The binder covered a mixed surface of helix, short strands and loops on a DUF3081 domain-containing protein from Shewanella colwelliana. Much of this patch was aromatic or aliphatic, with polar groups around its rim.

Target sequence: METQIKFTKALLAYSRVTHCGEKTARGYQFNDVEVWADFDGYTCYMQSGGVTLTLLFHGKFLLEYDSRDKLKRFIRQLDKLAH

The binder was a 123-residue nanobody, numbered sequentially rather than by an antibody scheme.

Starting sequence: QVQLVESGGGLAQAGGSLRLSCAASGRTSSLDAMAWFRQPPGKEREFVAAGNRRTGRAYYADSVKGRFTISRDNAKNTVYLQMNSLKPEDTAVYYCAAARGAFDVLLGRGVYWGQGTQVTVSS

Co-folded model of the target and the binder:
């Protein structure tokens, strides 16, 4: 399931939220997906439905979730945003 | 509205050094990321180094790590690339890039580019 996430797809989804979303205190929100970056911009985050995806500038990512159902929904949202 | 001008390119021998400069002008206050790319002869442009103008934190391609150092002079609105231990494979046109954030540079979105400066390293 985690192998269905690719760094380039996630980065495209991040870009969609920053382009189409509304500015928040720490980043941007589009529908139920919020994105933001750390203070130096080499790490960025996408969060929705209790799932957090961390994108690292060197092309790796980390996932934090507490159920496979939440992750499955998150992956579908990524796919829609990256199209 | 934003202009980037590279300088400092030229000829070097293997093992030598060069320092590239990228002077930025115009509305640059929101552009936190400055980066260097290069295009070797007959190849696609590739990432070399990135620096954050606010924090000074840098990131390097594996092929240049330990040999190249990015730095900045915010008073002059200028970013530098110190290139040490040069190799013939470092021969390329070097481009300066600026964007709001580092990931914007990777995406190629909202990126301002300089005209490039030639670096040639002979054996």
């Amino acid at each position: 399931m985690e192998t269905q996430i690719k760094f380039t797809k996630a980065l495209l989804a991040y870009s969609r939220v920053t382009h189409c979303g509304e500015k928040t205190a720490r980043g941007y929100q589009f529908n139920d997906v919020e994105v933001w970056a750390d203070f130096d911009g080499y790490t960025c985050y996408m969060q929705s439905g209790g799932v957090t995806l961390t994108l690292l500038f060197h092309g790796k990512f980390l996932l934090e979730y507490d159920s496979r159902d939440k992750l499955k929904r998150f992956i579908r949202q990524l796919d829609k945003l990256a199209h | 509205q934003v202009q980037l001008v590279e300088s400092g390119g030229g000829l070097a021998q293997a093992g030598g050094s060069l320092r590239l400069s990228c002077a930025a002008s115009g509305r640059t206050s929101s552009l936190d990321a400055m980066a260097w790319f290069r295009q070797p002869p007959g190849k696609e442009r590739e990432f070399v180094a990135a620096g954050n103008r606010r924090t000074g934190r840098a990131y390097y391609a594996d092929s240049v790590k330990g040999r190249f150092t990015i730095s900045r002079d915010n008073a002059k609105n200028t970013v530098y690339l110190q290139m040490n231990s040069l190799k013939p494979e470092d021969t390329a046109v070097y481009y300066c890039a600026a964007a709001r954030g580092a990931f914007d540079v990777l995406l190629g979105r909202g990126v301002y580019w300089g005209q490039g400066t030639q670096v040639t390293v002979s054996s």

Its CDR2 loop lay along target Phe39 to Tyr42, CDR3 reached the helix carrying target Leu11 and Ser15, and both met target Phe57. Nothing was measured: all structures and outcomes came from structure prediction. Each design was made from, and compared with, the best so far, called the reference. Swaps always refer to the binder.

## Design 1: positions 55 and 59

With p.Thr55Leu/p.Tyr59Leu, the nanobody was predicted to bind far worse. In the reference, binder Thr55 rested on target Phe39 and Asp40, and binder Tyr59 on target Tyr42 and Phe57. Leucine removed a hydroxyl at both positions and an aromatic ring at one. No reliable pose emerged, and neither swap could be blamed alone.

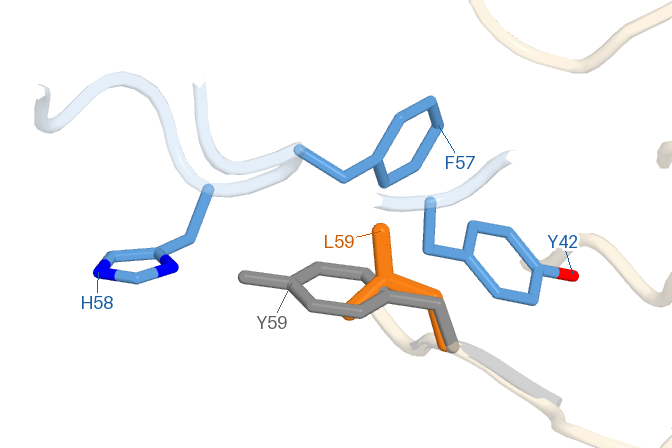
The p.Tyr59Leu swap, overlaid on the earlier pose near target Tyr42, Phe57 and His58, with the old side chain gray, the new one orange and target residues blue. These views use one predicted model apiece and draw its polar contacts as dashes; the text counts only contacts that most of the models share.

## Design 2: positions 58 and 103

The pair p.Ala58Leu/p.Phe103Tyr gave a much poorer predicted binder, with no dependable placement. Binder Ala58 had only grazed target Tyr42, whereas binder Phe103 sat among target Leu11, Gly41 to Cys44, Leu56 and Phe57. A hydroxyl is costly to bury without a partner, which made tyrosine a plausible, though unproven, cause.

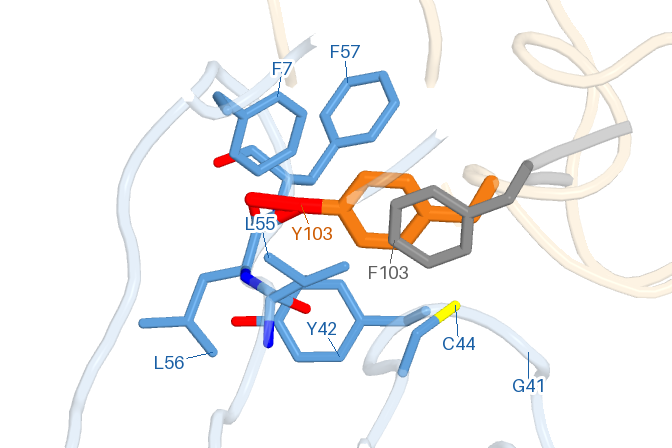
The p.Phe103Tyr swap among target Phe7, Tyr42, Cys44, Leu56 and Phe57.

## Design 3: positions 59 and 107

Predicted binding was far weaker after p.Tyr59Glu/p.Leu107Arg. Binder Tyr59 had leaned on two target rings, and binder Leu107 on target Leu11. Both swaps brought charge to greasy contacts, where shedding water is expensive. This may explain why the model could not settle on a complex.

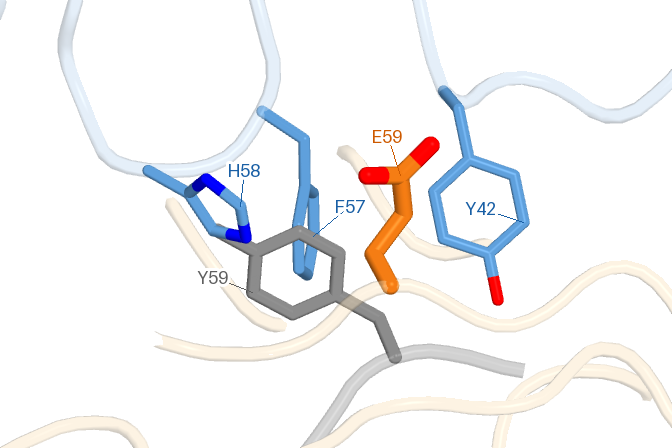
The p.Tyr59Glu swap beside target Tyr42, Phe57 and His58.

## Design 4: positions 107 and 109

The swaps p.Leu107Met/p.Arg109Pro were predicted to destabilize the complex severely, leaving its geometry uncertain. Methionine kept a hydrophobic side chain at the position that had faced target Leu11. Proline, however, could not reproduce the hydrogen bonds from binder Arg109 to target Ser15, Thr18 and His19, and it may also have bent CDR3.

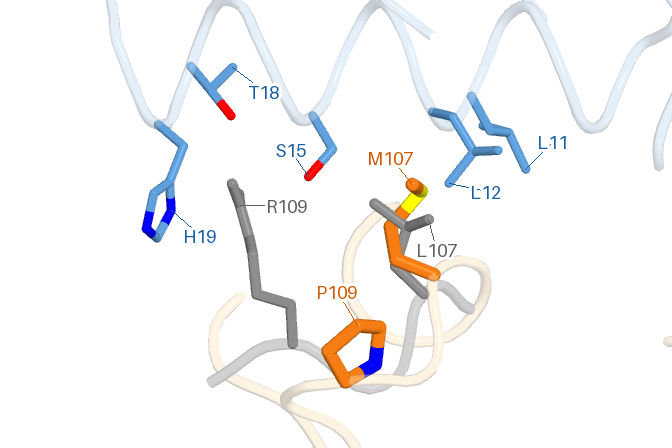
The p.Leu107Met/p.Arg109Pro swaps near target Leu11, Ser15, Thr18 and His19.

## Design 5: positions 106 and 107

A nanobody carrying p.Leu106Tyr/p.Leu107Gln was predicted to bind much more weakly. Binder Leu106 and Leu107 had covered target Phe57 and Leu11, respectively. One replacement was bulkier and both were more polar, probably a poor match for these nonpolar partners. No trustworthy pose was available to check this.

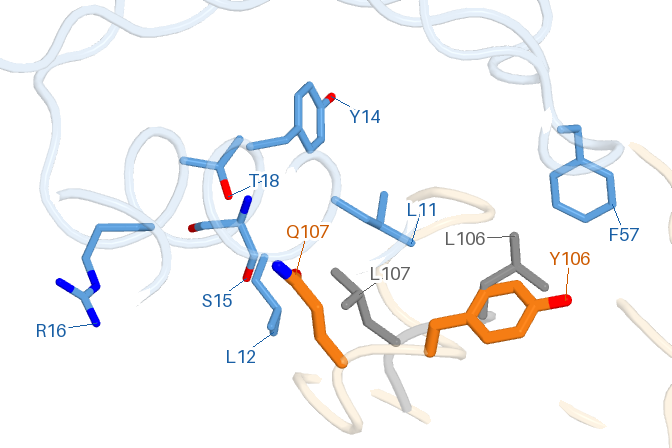
The p.Leu106Tyr/p.Leu107Gln swaps, overlaid on the earlier pose near target Leu11, Leu12, Ser15 and Phe57.

## Design 6: positions 58 and 100

Combining p.Ala58Ser/p.Arg100Tyr produced a far poorer predicted binder that could not be placed with confidence. Binder Ala58 and Arg100 had merely brushed target Tyr42 and Tyr28, respectively, so their contacts did not explain an effect this large.

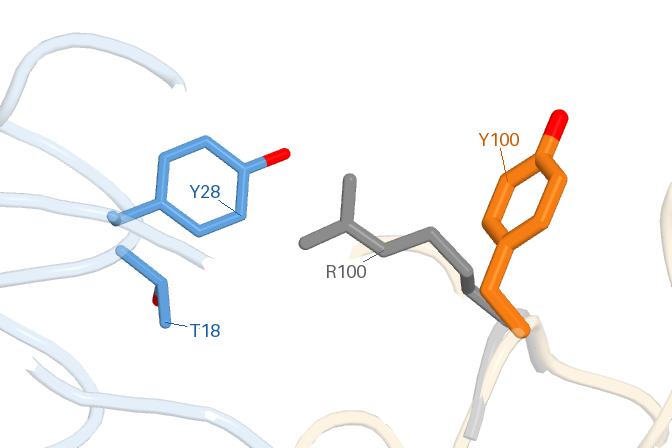
The p.Arg100Tyr swap, overlaid on the earlier pose beside target Thr18 and Tyr28.

## Design 7: positions 59 and 106

For p.Tyr59His/p.Leu106Phe, the prediction was much worse binding. Binder Tyr59 and Leu106 had both pressed on target Phe57. Histidine offered a smaller, more polar ring and phenylalanine added bulk, so the fit around their shared partner may have suffered. No clear arrangement was found, and the starting sequence remained the reference.

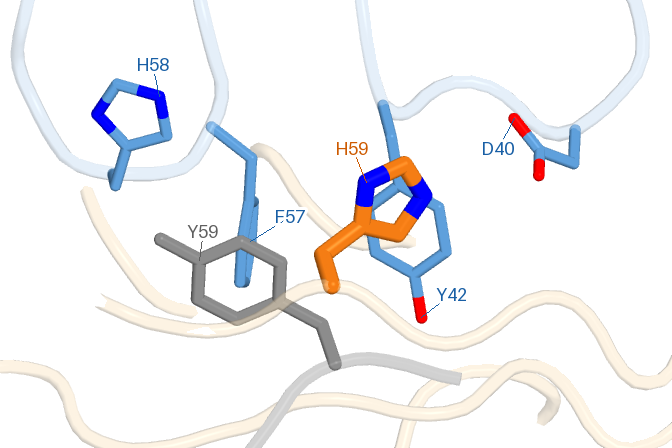
The p.Tyr59His swap near target Asp40, Tyr42, Phe57 and His58.

## Design 8: positions 51 and 57

With p.Gly51Gln/p.Arg57Ala, the nanobody was predicted to bind better, and it became the reference. Both positions kept their backbone hydrogen bonds to target Tyr42. Binder Ala57 simply rested against target Asp40, where arginine had formed a salt bridge, so that charge pair was evidently dispensable here.

Nearby, binder Ala50 shifted its packing from target Phe57 to Tyr42, and binder Asn52 and Thr55 stopped packing against target Asp40. Binder Leu107 also reached target Leu12. The loops may have settled more comfortably, but the two swaps were never separated.

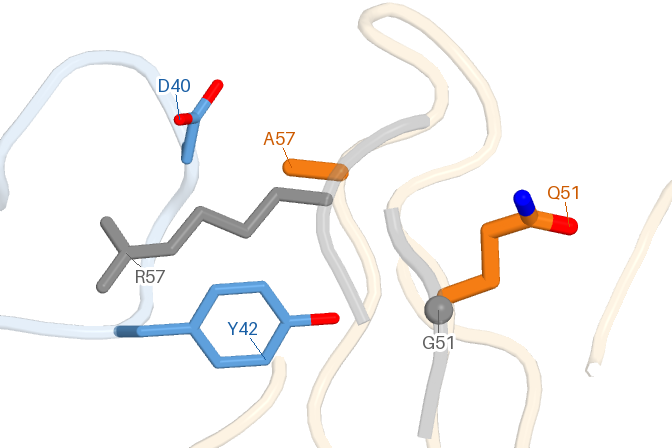
The p.Gly51Gln/p.Arg57Ala swaps beside target Asp40 and Tyr42.

## Design 9: position 101

The single swap p.Gly101Leu was predicted to bind far more tightly and was carried forward into the new reference. Glycine had made no lasting contact. Leucine lay against target Thr18, and binder Phe103 gained a contact with target Tyr14. The likely benefit was extra nonpolar coverage of the helix, perhaps helped by a less flexible CDR3 backbone.

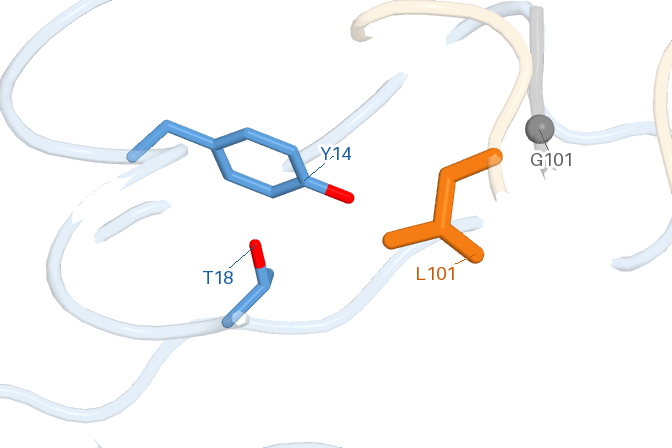
The p.Gly101Leu swap beside target Tyr14 and Thr18.

## Design 10: positions 51 and 109

The complex was predicted to be strongly destabilized by p.Gln51Pro/p.Arg109Thr, and no convincing pose remained. Binder Gln51 had made a backbone hydrogen bond to target Tyr42. Proline lacks an amide hydrogen and restricts the chain, so it may have distorted this stretch. Threonine also shortened the reach of binder position 109, which by now hydrogen-bonded only to target Ser15.

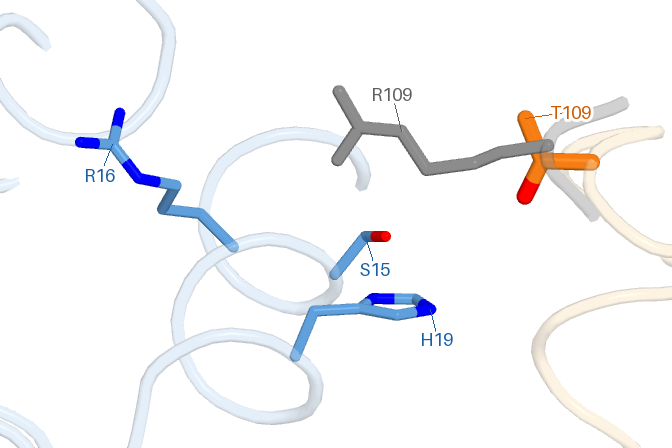
The p.Arg109Thr swap near target Ser15, Arg16 and His19.

## Design 11: positions 52 and 103

Introducing p.Asn52Trp/p.Phe103Trp made a much poorer predicted binder. Binder Asn52 had hydrogen-bonded to the backbone of target Asp40, while binder Phe103 filled a pocket that now included target Phe7, Tyr14 and Leu55. Tryptophan could have overcrowded either site, although the lack of a reliable pose left this an inference.

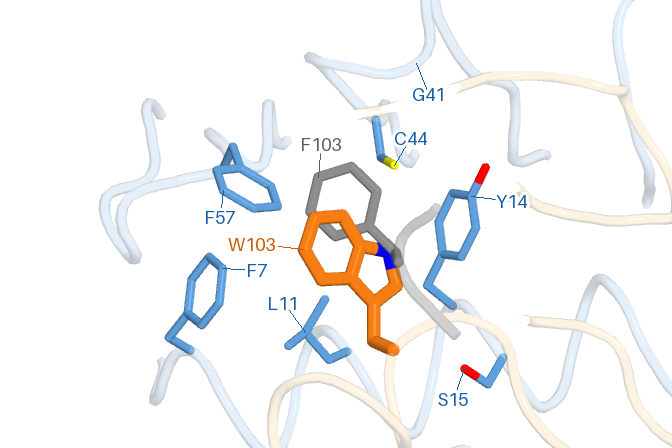
The p.Phe103Trp swap among target Phe7, Leu11, Tyr14, Cys44 and Phe57.

## Design 12: positions 101 and 104

The p.Leu101Glu/p.Asp104Gln design was predicted to bind far more weakly, without a well-defined complex. Glutamate put a charge where binder Leu101 had covered target Thr18, whereas binder Asp104 had hardly met target Ser15. Together with design 9, this suggested a preference for a nonpolar side chain at 101, though the second swap may have contributed.

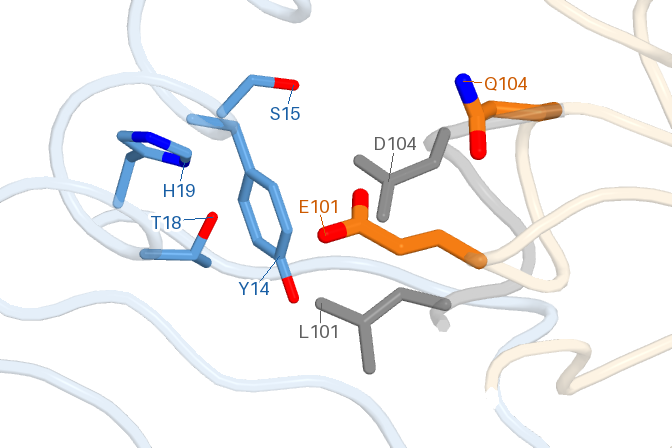
The p.Leu101Glu/p.Asp104Gln swaps near target Tyr14, Ser15, Thr18 and His19.

## Design 13: positions 57 and 103

After p.Ala57Val/p.Phe103Tyr, predicted binding was far worse and the pose uncertain. Valine added branching where binder Ala57 sat against target Asp40 and made a backbone hydrogen bond to target Tyr42. Tyrosine again offered a hydroxyl to the largely nonpolar pocket. Its recurrence from design 2 strengthened the suspicion without isolating it.

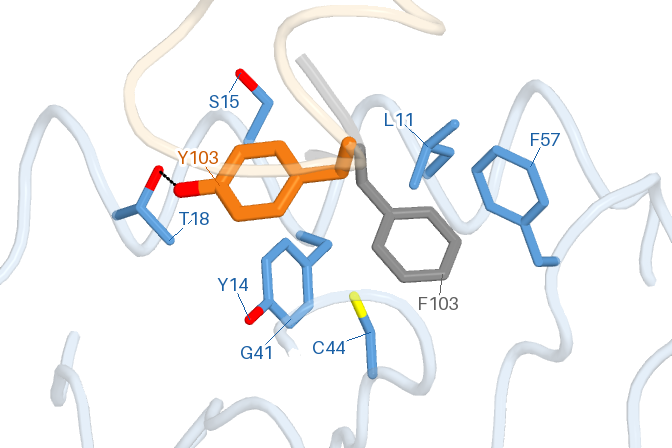
The p.Phe103Tyr swap among target Leu11, Tyr14, Cys44 and Phe57.

## Design 14: positions 33 and 111

The pair p.Ala33Thr/p.Val111Thr was predicted to stabilize the complex, and this design became the reference. Neither position, one in CDR1 and one in CDR3, touched the target consistently before or after. Binder Arg109 even lost its hydrogen bond to target Ser15. The contacts did not account for the gain, which may have come from loop shape.

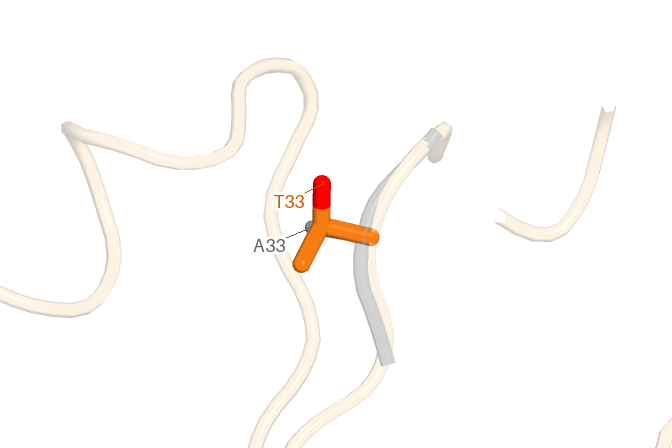
The p.Ala33Thr swap, with no target residue close enough to be drawn.

## Design 15: positions 32 and 55

With p.Asp32Asn/p.Thr55Ser, the nanobody was a poorer predicted binder. Binder position 32 had no persistent target contact in either form. Serine at 55 preserved threonine's packing on target Phe39 and its hydrogen bond to target Asp40. Further along, binder Tyr59 lost a hydrogen bond it had by then formed to target His58, suggesting an indirect effect.

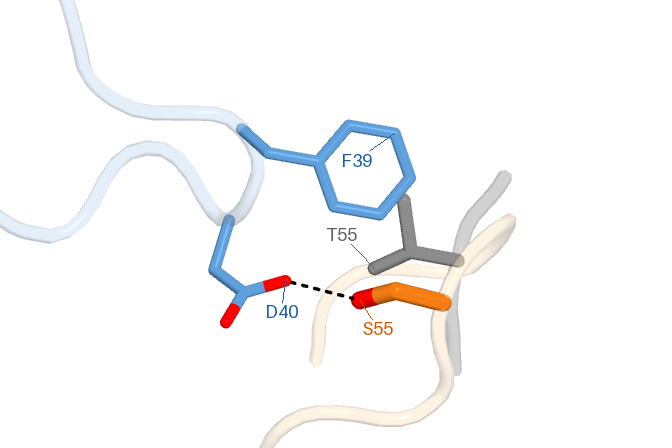
The p.Thr55Ser swap beside target Phe39 and Asp40.

## Design 16: positions 52 and 59

The swaps p.Asn52Asp/p.Tyr59Ala were predicted to weaken binding greatly. Binder Asp52 kept the backbone hydrogen bond to target Tyr42 but lost asparagine's bond to the backbone of target Asp40, whose charge may also have repelled it. Binder Ala59 still touched target Tyr42 but gave up tyrosine's packing on target Phe57 and His58 and its hydrogen bonds to the latter. Binder Ala102 also left target Gly41. Either swap could have been costly.

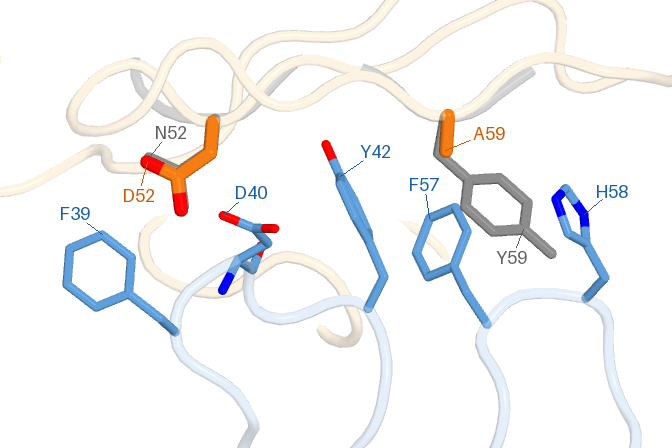
The p.Asn52Asp/p.Tyr59Ala swaps near target Asp40, Tyr42, Phe57 and His58.

## Design 17: positions 59 and 109

A design bearing p.Tyr59Leu/p.Arg109Val was predicted to bind worse. Binder Leu59 still packed against target Tyr42, Phe57 and His58, but had no hydroxyl to hydrogen-bond with His58. Binder position 109 only skimmed the target helix as either arginine or valine. The missing bonds were the likelier explanation, and the retained pose showed that Leu59 need not always unseat the binder.

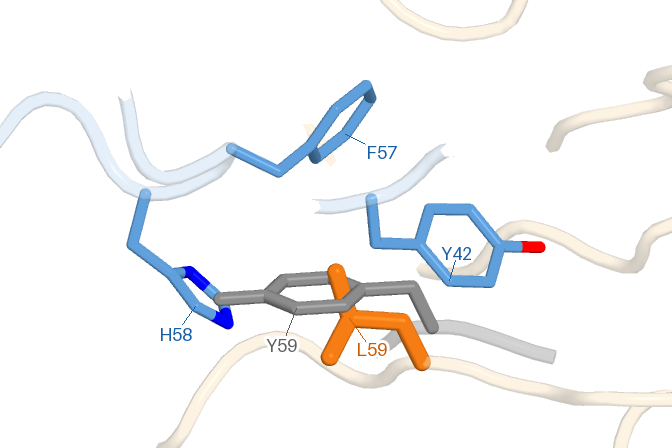
The p.Tyr59Leu swap beside target Tyr42, Phe57 and His58.

## Design 18: position 55

On its own, p.Thr55Ser left predicted binding essentially unchanged, and the reference was kept. Serine matched threonine's contacts with target Phe39 and Asp40, so the methyl group appeared to add little. The loss in design 15 therefore probably came from p.Asp32Asn, alone or in combination.

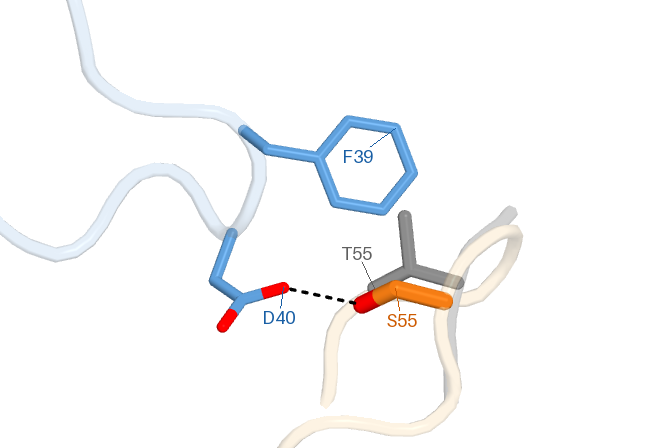
The p.Thr55Ser swap next to target Phe39 and Asp40.

## Design 19: position 102

The swap p.Ala102Gly was predicted to destabilize the complex sharply. Binder Ala102 had nestled against target Gly41, Tyr42 and Phe57, whereas glycine only grazed Gly41 and Phe57. Binder Phe103 picked up a contact with target Gly41, but this did not compensate. Losing one methyl group probably left a gap and loosened the loop.

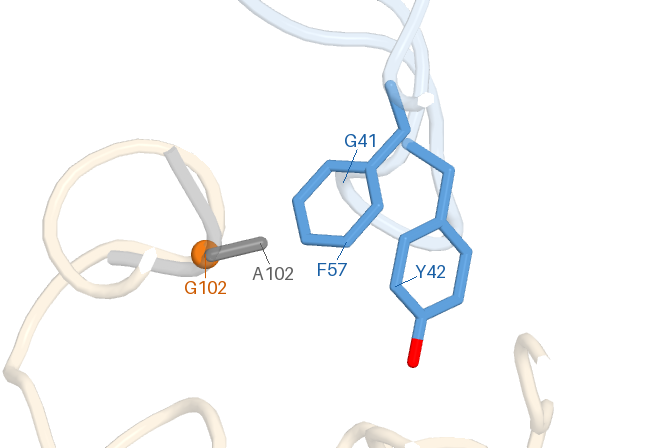
The p.Ala102Gly swap near target Gly41, Tyr42 and Phe57.

## What the target wanted

The best overall was design 14, carrying p.Ala33Thr/p.Gly51Gln/p.Arg57Ala/p.Gly101Leu/p.Val111Thr. It was predicted to bind far better than the starting nanobody, with a confidently modelled interface.

Final sequence: QVQLVESGGGLAQAGGSLRLSCAASGRTSSLDTMAWFRQPPGKEREFVAAQNRRTGAAYYADSVKGRFTISRDNAKNTVYLQMNSLKPEDTAVYYCAAARLAFDVLLGRGTYWGQGTQVTVSS

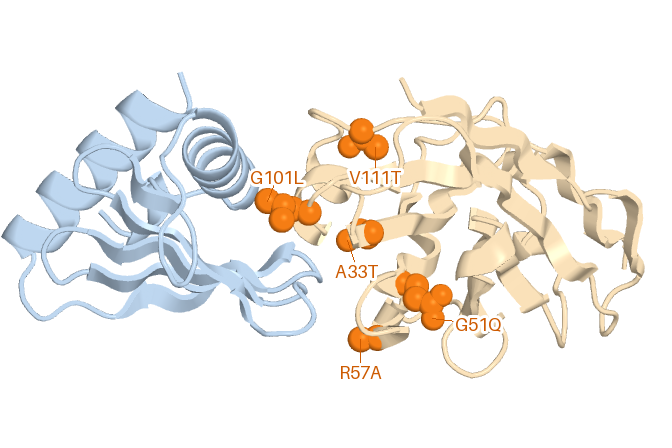
The whole final complex, with the target pale blue, the binder pale orange and side chains that differ from the start shown as orange spheres.

The predictions favored a hydrophobic CDR3, centered on binder Phe103 in the pocket between the target's helix and strands. The clearest evidence, from single swaps, supported binder Leu101 against target Thr18 and binder Ala102 against target Gly41, Tyr42 and Phe57. Binder Phe47, Val105 and Leu106 also covered target Phe57, and binder Leu107 covered target Leu11 and Leu12. At the rim, binder Arg100 hydrogen-bonded to target Thr18 and Tyr28.

In CDR2, the predictions favored backbone pairing with target Tyr42 and well-placed neutral polar groups. These were binder Asn52 and either threonine or serine at 55, facing target Asp40, and binder Tyr59, which combined ring packing with hydrogen bonds to target His58. Alanine served at binder position 57 without a salt bridge.

The predictions argued against glycine at binder position 101 or 102. Less certainly, since the evidence came from paired swaps, they disfavored larger rings at 103 or 106, charged or polar side chains at 101 or 107, proline at 51 or 109, and replacing Asn52 or Tyr59.